User: How does a binder grip a surface that mixes lysines and glutamates with aromatic rings, prolines and exposed loop backbone? The target is a CAP-Gly domain-containing protein from Protostomia, and the binder is a nanobody.

Target: MSGQGSKAGTLKYRGTTEFAPGDWCGVELDEPVGKNDGSVEGVRYFKCEPKFGLFAPAHKLSKSPSSRRPSTMSDPPAAWICP

Starting binder: EVQLVESGGGLVQPGGSLRLSCAASGRTFGLYYMAWFRQAPGQEREFVAGISWSGRRILYADSVRGRFTNSRDNSKNTLYLQMNSLRAEDTAVYYCAADDEASNSDELTPDDFEYWGQGTLVTVSS

Modelled complex:
Amino acid sequence: MSGQGSKAGTLKYRGTTEFAPGDWCGVELDEPVGKNDGSVEGVRYFKCEPKFGLFAPAHKLSKSPSSRRPSTMSDPPAAWICP
Amino acid sequence: EVQLVESGGGLVQPGGSLRLSCAASGRTFGLYYMAWFRQAPGQEREFVAGISWSGRRILYADSVRGRFTNSRDNSKNTLYLQMNSLRAEDTAVYYCAADDEASNSDELTPDDFEYWGQGTLVTVSS
Repeated sequence: MSGQGSKAGTLKYRGTTEFAPGDWCGVELDEPVGKNDGSVEGVRYFKCEPKFGLFAPAHKLSKSPSSRRPSTMSDPPAAWICP
Repeated sequence: EVQLVESGGGLVQPGGSLRLSCAASGRTFGLYYMAWFRQAPGQEREFVAGISWSGRRILYADSVRGRFTNSRDNSKNTLYLQMNSLRAEDTAVYYCAADDEASNSDELTPDDFEYWGQGTLVTVSS
């Protein structure tokens, strides 16, 4: 539970989509408070359990500052917070 | 930020028609859902109709299905509601709502929407 009404998770997709214009981020959330399973309108961008997926415009997401290290390893992406 | 401004409300007799418009401005590209909600005095805000950016998902409350038509013109960033066969129980303030987050849900509630207009009053009275 992220508390304070924030949604946190792992970035799974970044780019354009077929459902709407713009630059989109697809996030697998830590809690089942999302709106999809990594697919929208029949097109799959990533895979997760239902209600764990969230697509939002890239400008609305922020990277958690908890990691200071430039990562050269394949660690999961830093947590993302929706306003 | 996104601003929504409704227009087209007014007084109409039962059986009549009205067309509502909602103009969106600001950072409007990528507004996945746009929707109409309505609120009568003493009632909770209720879902009326919703439409995705692509138009592939169009949703209606049962109480308006077959009478109201929801559409959007993305080139003008405008949402429309054509209301036909109006009844007294359609009297309410109609609100335009929009949200960025893409969804597979068939049920939309006020909590699903971040952006709201100030509303336009529709009165259906004999």

Advisor: It has to pair charges, cover nonpolar patches and satisfy hydrogen bonds all at once. Every structure and outcome here is computed, not measured. Numbering runs sequentially along each chain, without an antibody scheme.

At the start, the binder's CDR1 and CDR2 loops meet target F19 through G22 and gather around target E41. CDR3 forms salt bridges with target K7, K35 and K60 and hydrogen bonds with the target backbone.

User: The first round changes S to Q at position 54, R to Q at 57, E to D at 101 and S to G at 103. Does that compromise binding?

Advisor: Yes, predicted binding falls sharply, so the start remains the working design. Binder S54 and R57 originally contact target E41, E101 bridges target K7 and K35, and S103 rests against that same K35. The variant cannot be placed reliably. A shorter aspartate may struggle to reach both lysines, but no substitution is isolated.

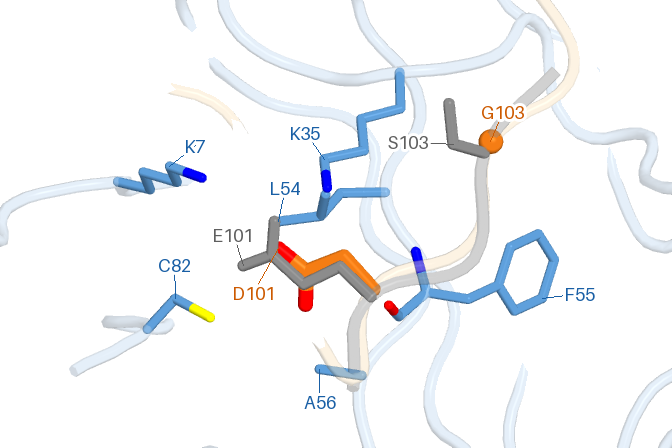
E to D at position 101 and S to G at 103 near target K7, K35 and L54, with old side chains gray, new ones orange and target residues blue. Here and below, any dashes link polar atoms that lie close in one sampled model; the text counts only contacts that most of the models share.

User: What follows from G to P at position 30?

Advisor: Improvement, as predicted, and the proline is kept. The CDR1 glycine only grazes target P21 and W24, whereas proline sits against P21. Binder F29 gains contact with target D23, W24 and P57, although binder R27 leaves target H59. Proline plausibly helps by adding nonpolar surface and stiffening the loop.

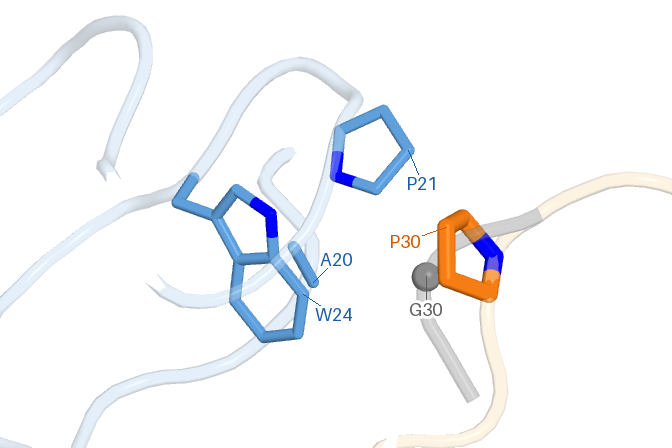
G to P at position 30, with target A20, P21 and W24.

User: Assume F to V at position 29, R to W at 56, R to K at 57 and S to D at 103. Is binding predicted to drop?

Advisor: Yes, it is predicted to drop, so these are set aside. Binder F29 spans target G22, D23, W24, P57 and H59, while valine reaches only H59. Tryptophan touches target E41 but lacks binder R56's salt bridge to it and hydrogen bond to the target E18 backbone. Binder positions 52, 54 and 57 also let go of E41, while D103 still meets target K35. Losses in either CDR1 or CDR2 could be responsible.

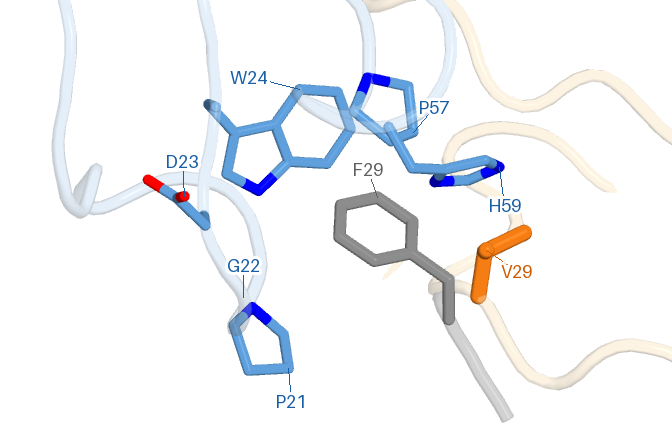
F to V at position 29, with target G22, D23, W24, P57 and H59.

User: Suppose D to S at position 111 is introduced. What happens to binding?

Advisor: Little change is predicted, and the working design stays. Neither side chain holds a lasting contact with the target from this CDR3 position.

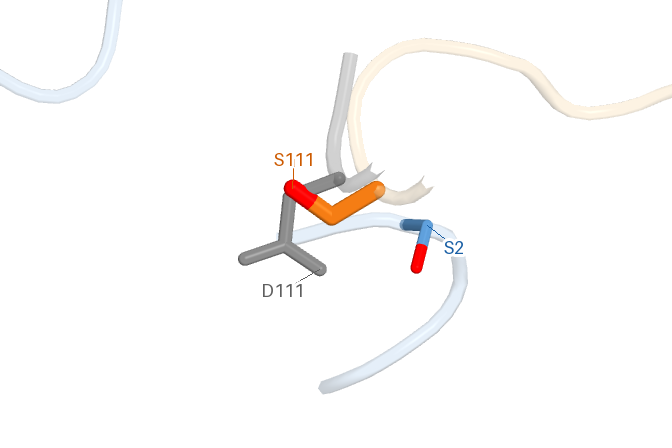
D to S at position 111, with target S2.

User: Does combining D to T at position 100, S to G at 103, T to S at 109 and D to S at 111 compromise binding?

Advisor: No, it is a predicted improvement, and all four carry forward. Binder T100 stays against target P57 and replaces a salt bridge to target K60 with a hydrogen bond. Binder G103 only brushes target K35, where serine packs closely, and positions 109 and 111 stay off the interface.

Binder P30 and A102 now reach target W24, and A102 gains a backbone hydrogen bond to target N36, while binder F29 leaves target G22 through W24. Glycine may let CDR3 settle closer, though the credit belongs to the set.

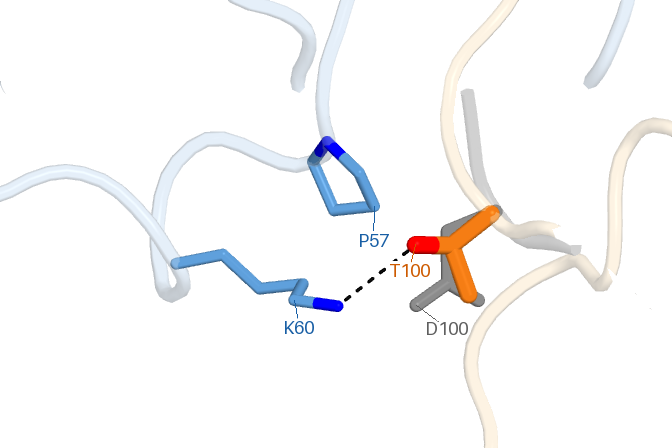
D to T at position 100, with target P57 and K60.

User: Give a verdict on P to G at position 30, T to D at 100, G to S at 103 and S to D at 111.

Advisor: Decline is the prediction, so the working design stands. Binder D100 regains its salt bridge with target K60, and S103 its contact with target K35. However, binder G30 gives up proline's close fit against target A20, P21 and W24, and binder A102 also loses W24. Restoring a salt bridge apparently does not offset the rest.

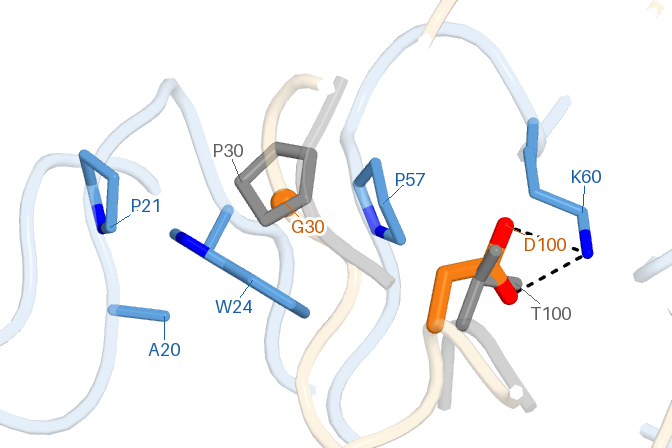
T to D at position 100 and P to G at 30, with target A20, P21, W24, P57 and K60.

User: Assume P to V at position 30, Y to N at 32, R to V at 56 and S to G at 105. Is a drop predicted?

Advisor: Yes, a large one, and none is kept. Binder V30 retains target P21 and W24 but loses A20. Binder N32 touches target F19 and W24 without tyrosine's hydrogen bond to target E41, and binder V56 cannot form arginine's salt bridge there. Binder G105 loses serine's hydrogen bonds to target K35. Stripping polar partners from the E41 carboxylate is a likely contributor.

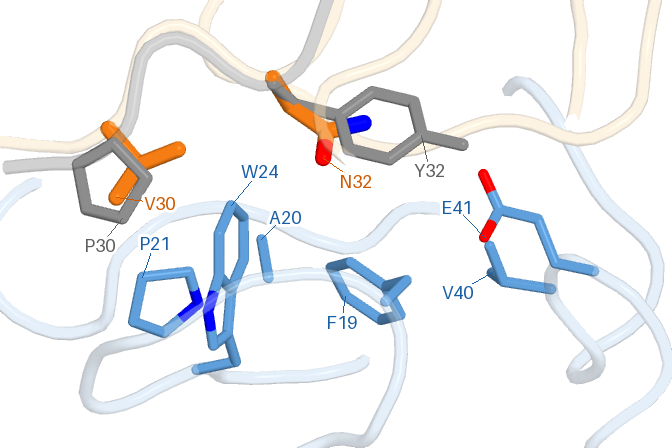
Y to N at position 32 and P to V at 30, with target F19, P21, W24 and E41.

User: Suppose the only substitution is F to A at position 29. What happens?

Advisor: Binding is expected to weaken, so phenylalanine stays. Its ring lies against target H59, whereas alanine touches target P57. Binder P30 and A102 both lose target W24, and binder S105 loses a backbone hydrogen bond with target K35. This lone change suggests that the large ring helps seat the surrounding loops.

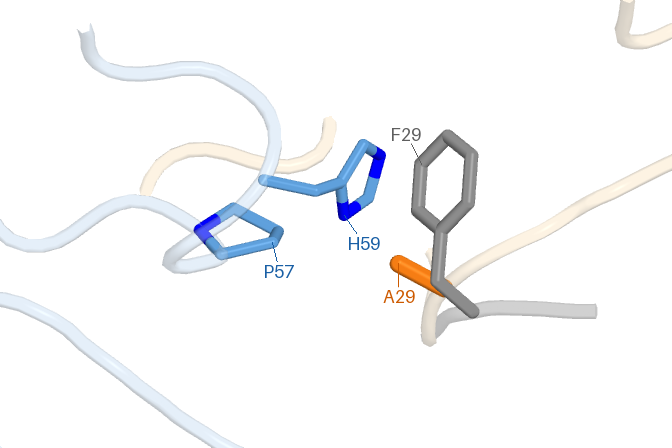
F to A at position 29, with target P57 and H59.

User: Do P to G at position 30, R to L at 57, G to S at 103 and S to T at 109 compromise binding?

Advisor: Yes, severely in the prediction, and they are discarded. Binder G30 again merely skims the patch that proline covers. Binder L57 still touches target E41, and position 109 remains uninvolved. Binder S103 meets target K35, but neighbouring N104 and S105 lose their backbone pairing with it, and binder T100 loses its hydrogen bond to target K60. Both rounds restoring G30 and S103 fare poorly, though neither separates their effects.

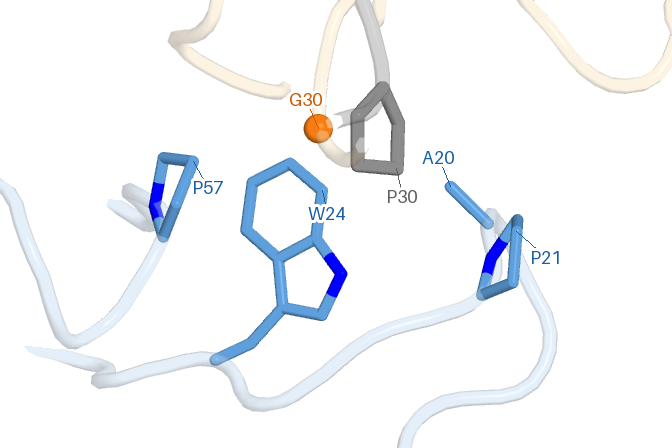
P to G at position 30, with target A20, P21, W24 and P57.

User: How would you sum up W to H at position 53, E to L at 101, N to P at 104 and E to D at 114?

Advisor: A steep predicted decline, leaving the working design unchanged. Beforehand, binder W53 covers target A20 and P21, E101 and E114 pair with target lysines, and N104 bonds to the backbone of target K35, S39 and E41. No trustworthy bound arrangement emerges afterwards. Leucine removes a charge and proline a backbone hydrogen bond donor, so either might matter, as might the two smaller replacements.

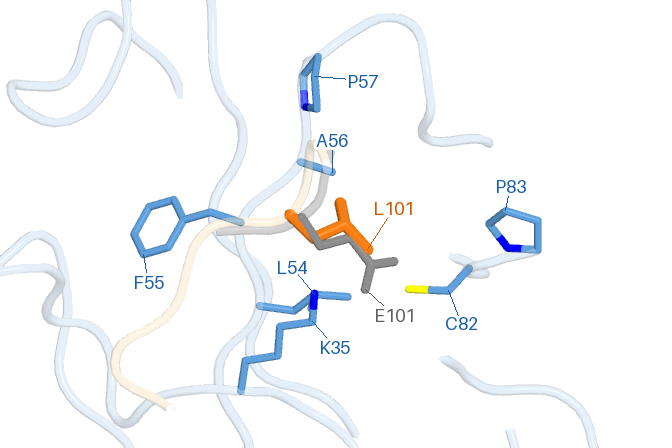
E to L at position 101, with target K35, L54 and F55.

User: Assume F to Y at position 29, G to Q at 103, N to S at 104 and S to T at 105. Does predicted binding drop?

Advisor: Yes, it drops, and the set is left behind. Binder Y29 touches target P57 instead of H59. Binder Q103 leans on target K35, while T105 loses serine's hydrogen bonds there. Binder S104 keeps K35 but loses asparagine's bonds to the backbone of target S39 and E41, perhaps because it is too short.

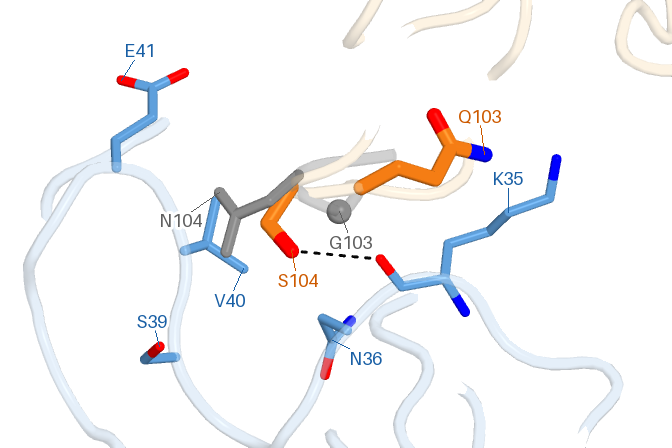
N to S at position 104 and G to Q at 103, with target K35, S39, V40 and E41.

User: Suppose R to N at position 27, Y to I at 33, G to E at 55 and L to F at 108 are introduced. What happens?

Advisor: Binding is predicted to improve, and all four join the working design. None has a stable target contact before or after. Binder P30 and A102 even lose target W24, and binder S105 loses a backbone bond with target K35. The contacts do not explain this gain.

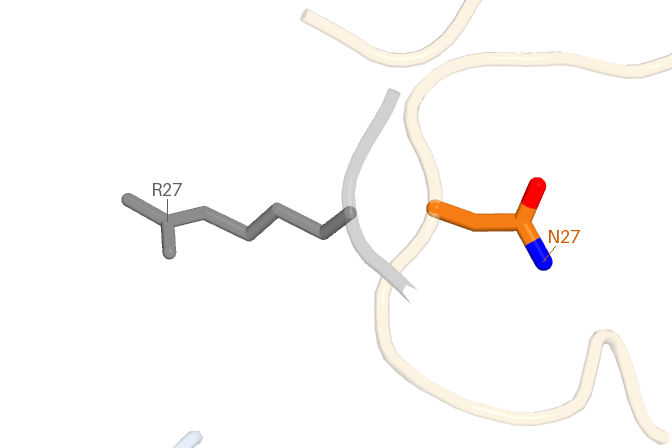
R to N at position 27, with no target residue near enough to draw.

User: Do Y to V at position 32, S to D at 54, A to K at 102 and N to Y at 104 compromise binding?

Advisor: Yes, modelled binding is far worse, and they are rejected. In the working design, binder Y32 and S54 hydrogen bond to target E41, A102 sits against target F19 while bonding to target N36 and F55, and N104 holds target backbone. The variant has no dependable placement. Aspartate could repel E41, and lysine and tyrosine could crowd the CDR3 contact.

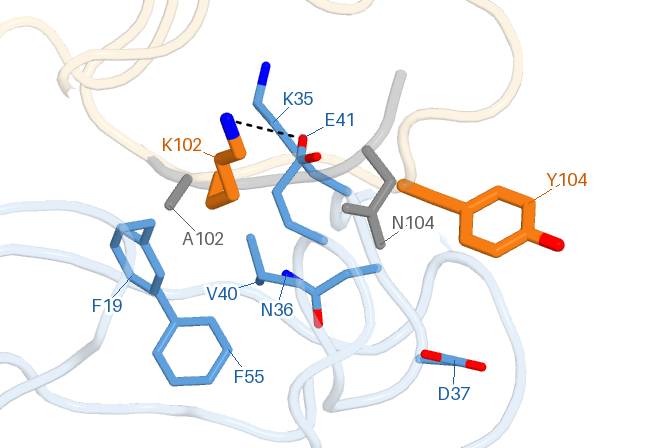
A to K at position 102 and N to Y at 104, with target F19, K35, N36, E41 and F55.

User: What is the short verdict on Y to W at position 32, S to I at 54, A to V at 102 and S to D at 105?

Advisor: A large predicted decline, so nothing carries forward. Binder V102 keeps alanine's backbone bonds and adds contact with target W24, V40 and F55, while binder D105 gains a salt bridge to target K51. Yet binder W32 and I54, both against target F19, lack the earlier hydrogen bonds to target E41, and binder R56 loses its salt bridge there. Extra contacts seem unable to repay those losses, and valine may itself fit too tightly.

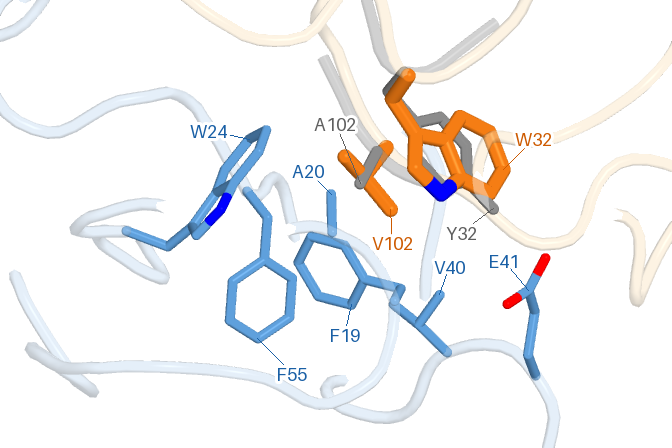
A to V at position 102 and Y to W at 32, with target F19, W24, V40, E41 and F55.

User: Assume A to L at position 102 alone. Is binding predicted to drop?

Advisor: Yes, greatly, so alanine stays. Alanine fits against target F19 with its backbone bonded to target N36 and F55, while the leucine variant finds no convincing binding position. Space is probably the limit, which agrees with the rounds containing lysine or valine here.

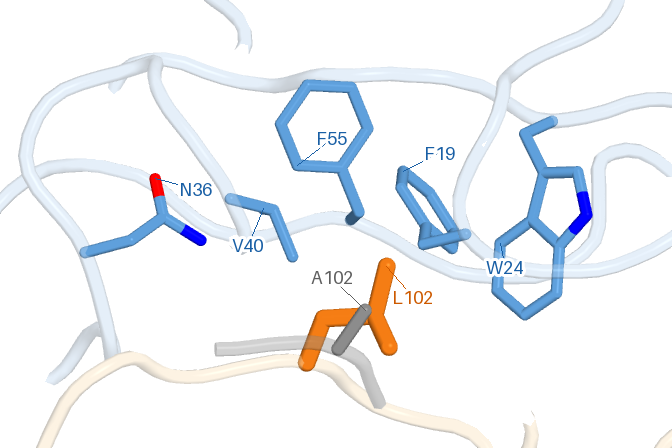
A to L at position 102, with target F19, W24, N36, V40 and F55.

User: Suppose T to G at position 100, G to A at 103, D to N at 112 and Y to F at 115 are introduced. What happens?

Advisor: Binding is expected to weaken, and the working design is retained. Binder G100 loses threonine's packing against target P57 and K60, and F115 lacks the hydroxyl that bonds to that lysine. Binder A103 gains contact with target K35, which position 112 scarcely reaches either way. A looser hold on target K60 is a plausible cause.

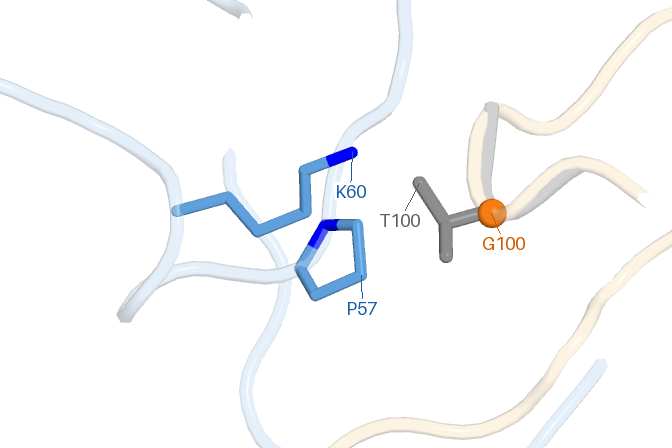
T to G at position 100, with target P57 and K60.

User: Which design is best overall, and what does this target want?

Advisor: The design from round twelve is predicted to bind far better than the start, with moderate confidence in its interface. It combines P30 from round two, T100, G103, S109 and S111 from round five, and its own N27, I33, E55 and F108.

Final binder: EVQLVESGGGLVQPGGSLRLSCAASGNTFPLYIMAWFRQAPGQEREFVAGISWSERRILYADSVRGRFTNSRDNSKNTLYLQMNSLRAEDTAVYYCAADTEAGNSDEFSPSDFEYWGQGTLVTVSS

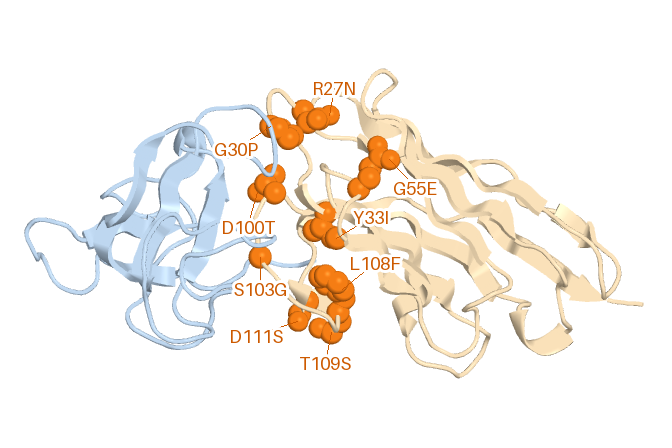
The final complex, with the target pale blue, the binder pale orange and side chains that differ from the start as orange spheres.

The predictions favor rings over the target's nonpolar patches: binder F29 against target P57 and H59, and binder P30 and W53 against target A20 and P21. Around target E41, they favor hydrogen bond donors at binder Y32, S52 and S54 and a positive charge at R56. The target's lysines take acidic or hydroxyl partners, with binder D99 and E101 at K35, E101 at K7, and E114 and Y115 at K60, where binder T100 also packs. In the middle of CDR3, they favor a small A102, a flexible G103 and an N104 that reaches target backbone.

Single substitutions support F29, P30 and A102, while the rest is inferred from contacts and grouped changes. The predictions disfavor bulk at binder position 102, a small side chain at 29, glycine at 30, and trading the polar partners of target E41 for hydrophobic contact.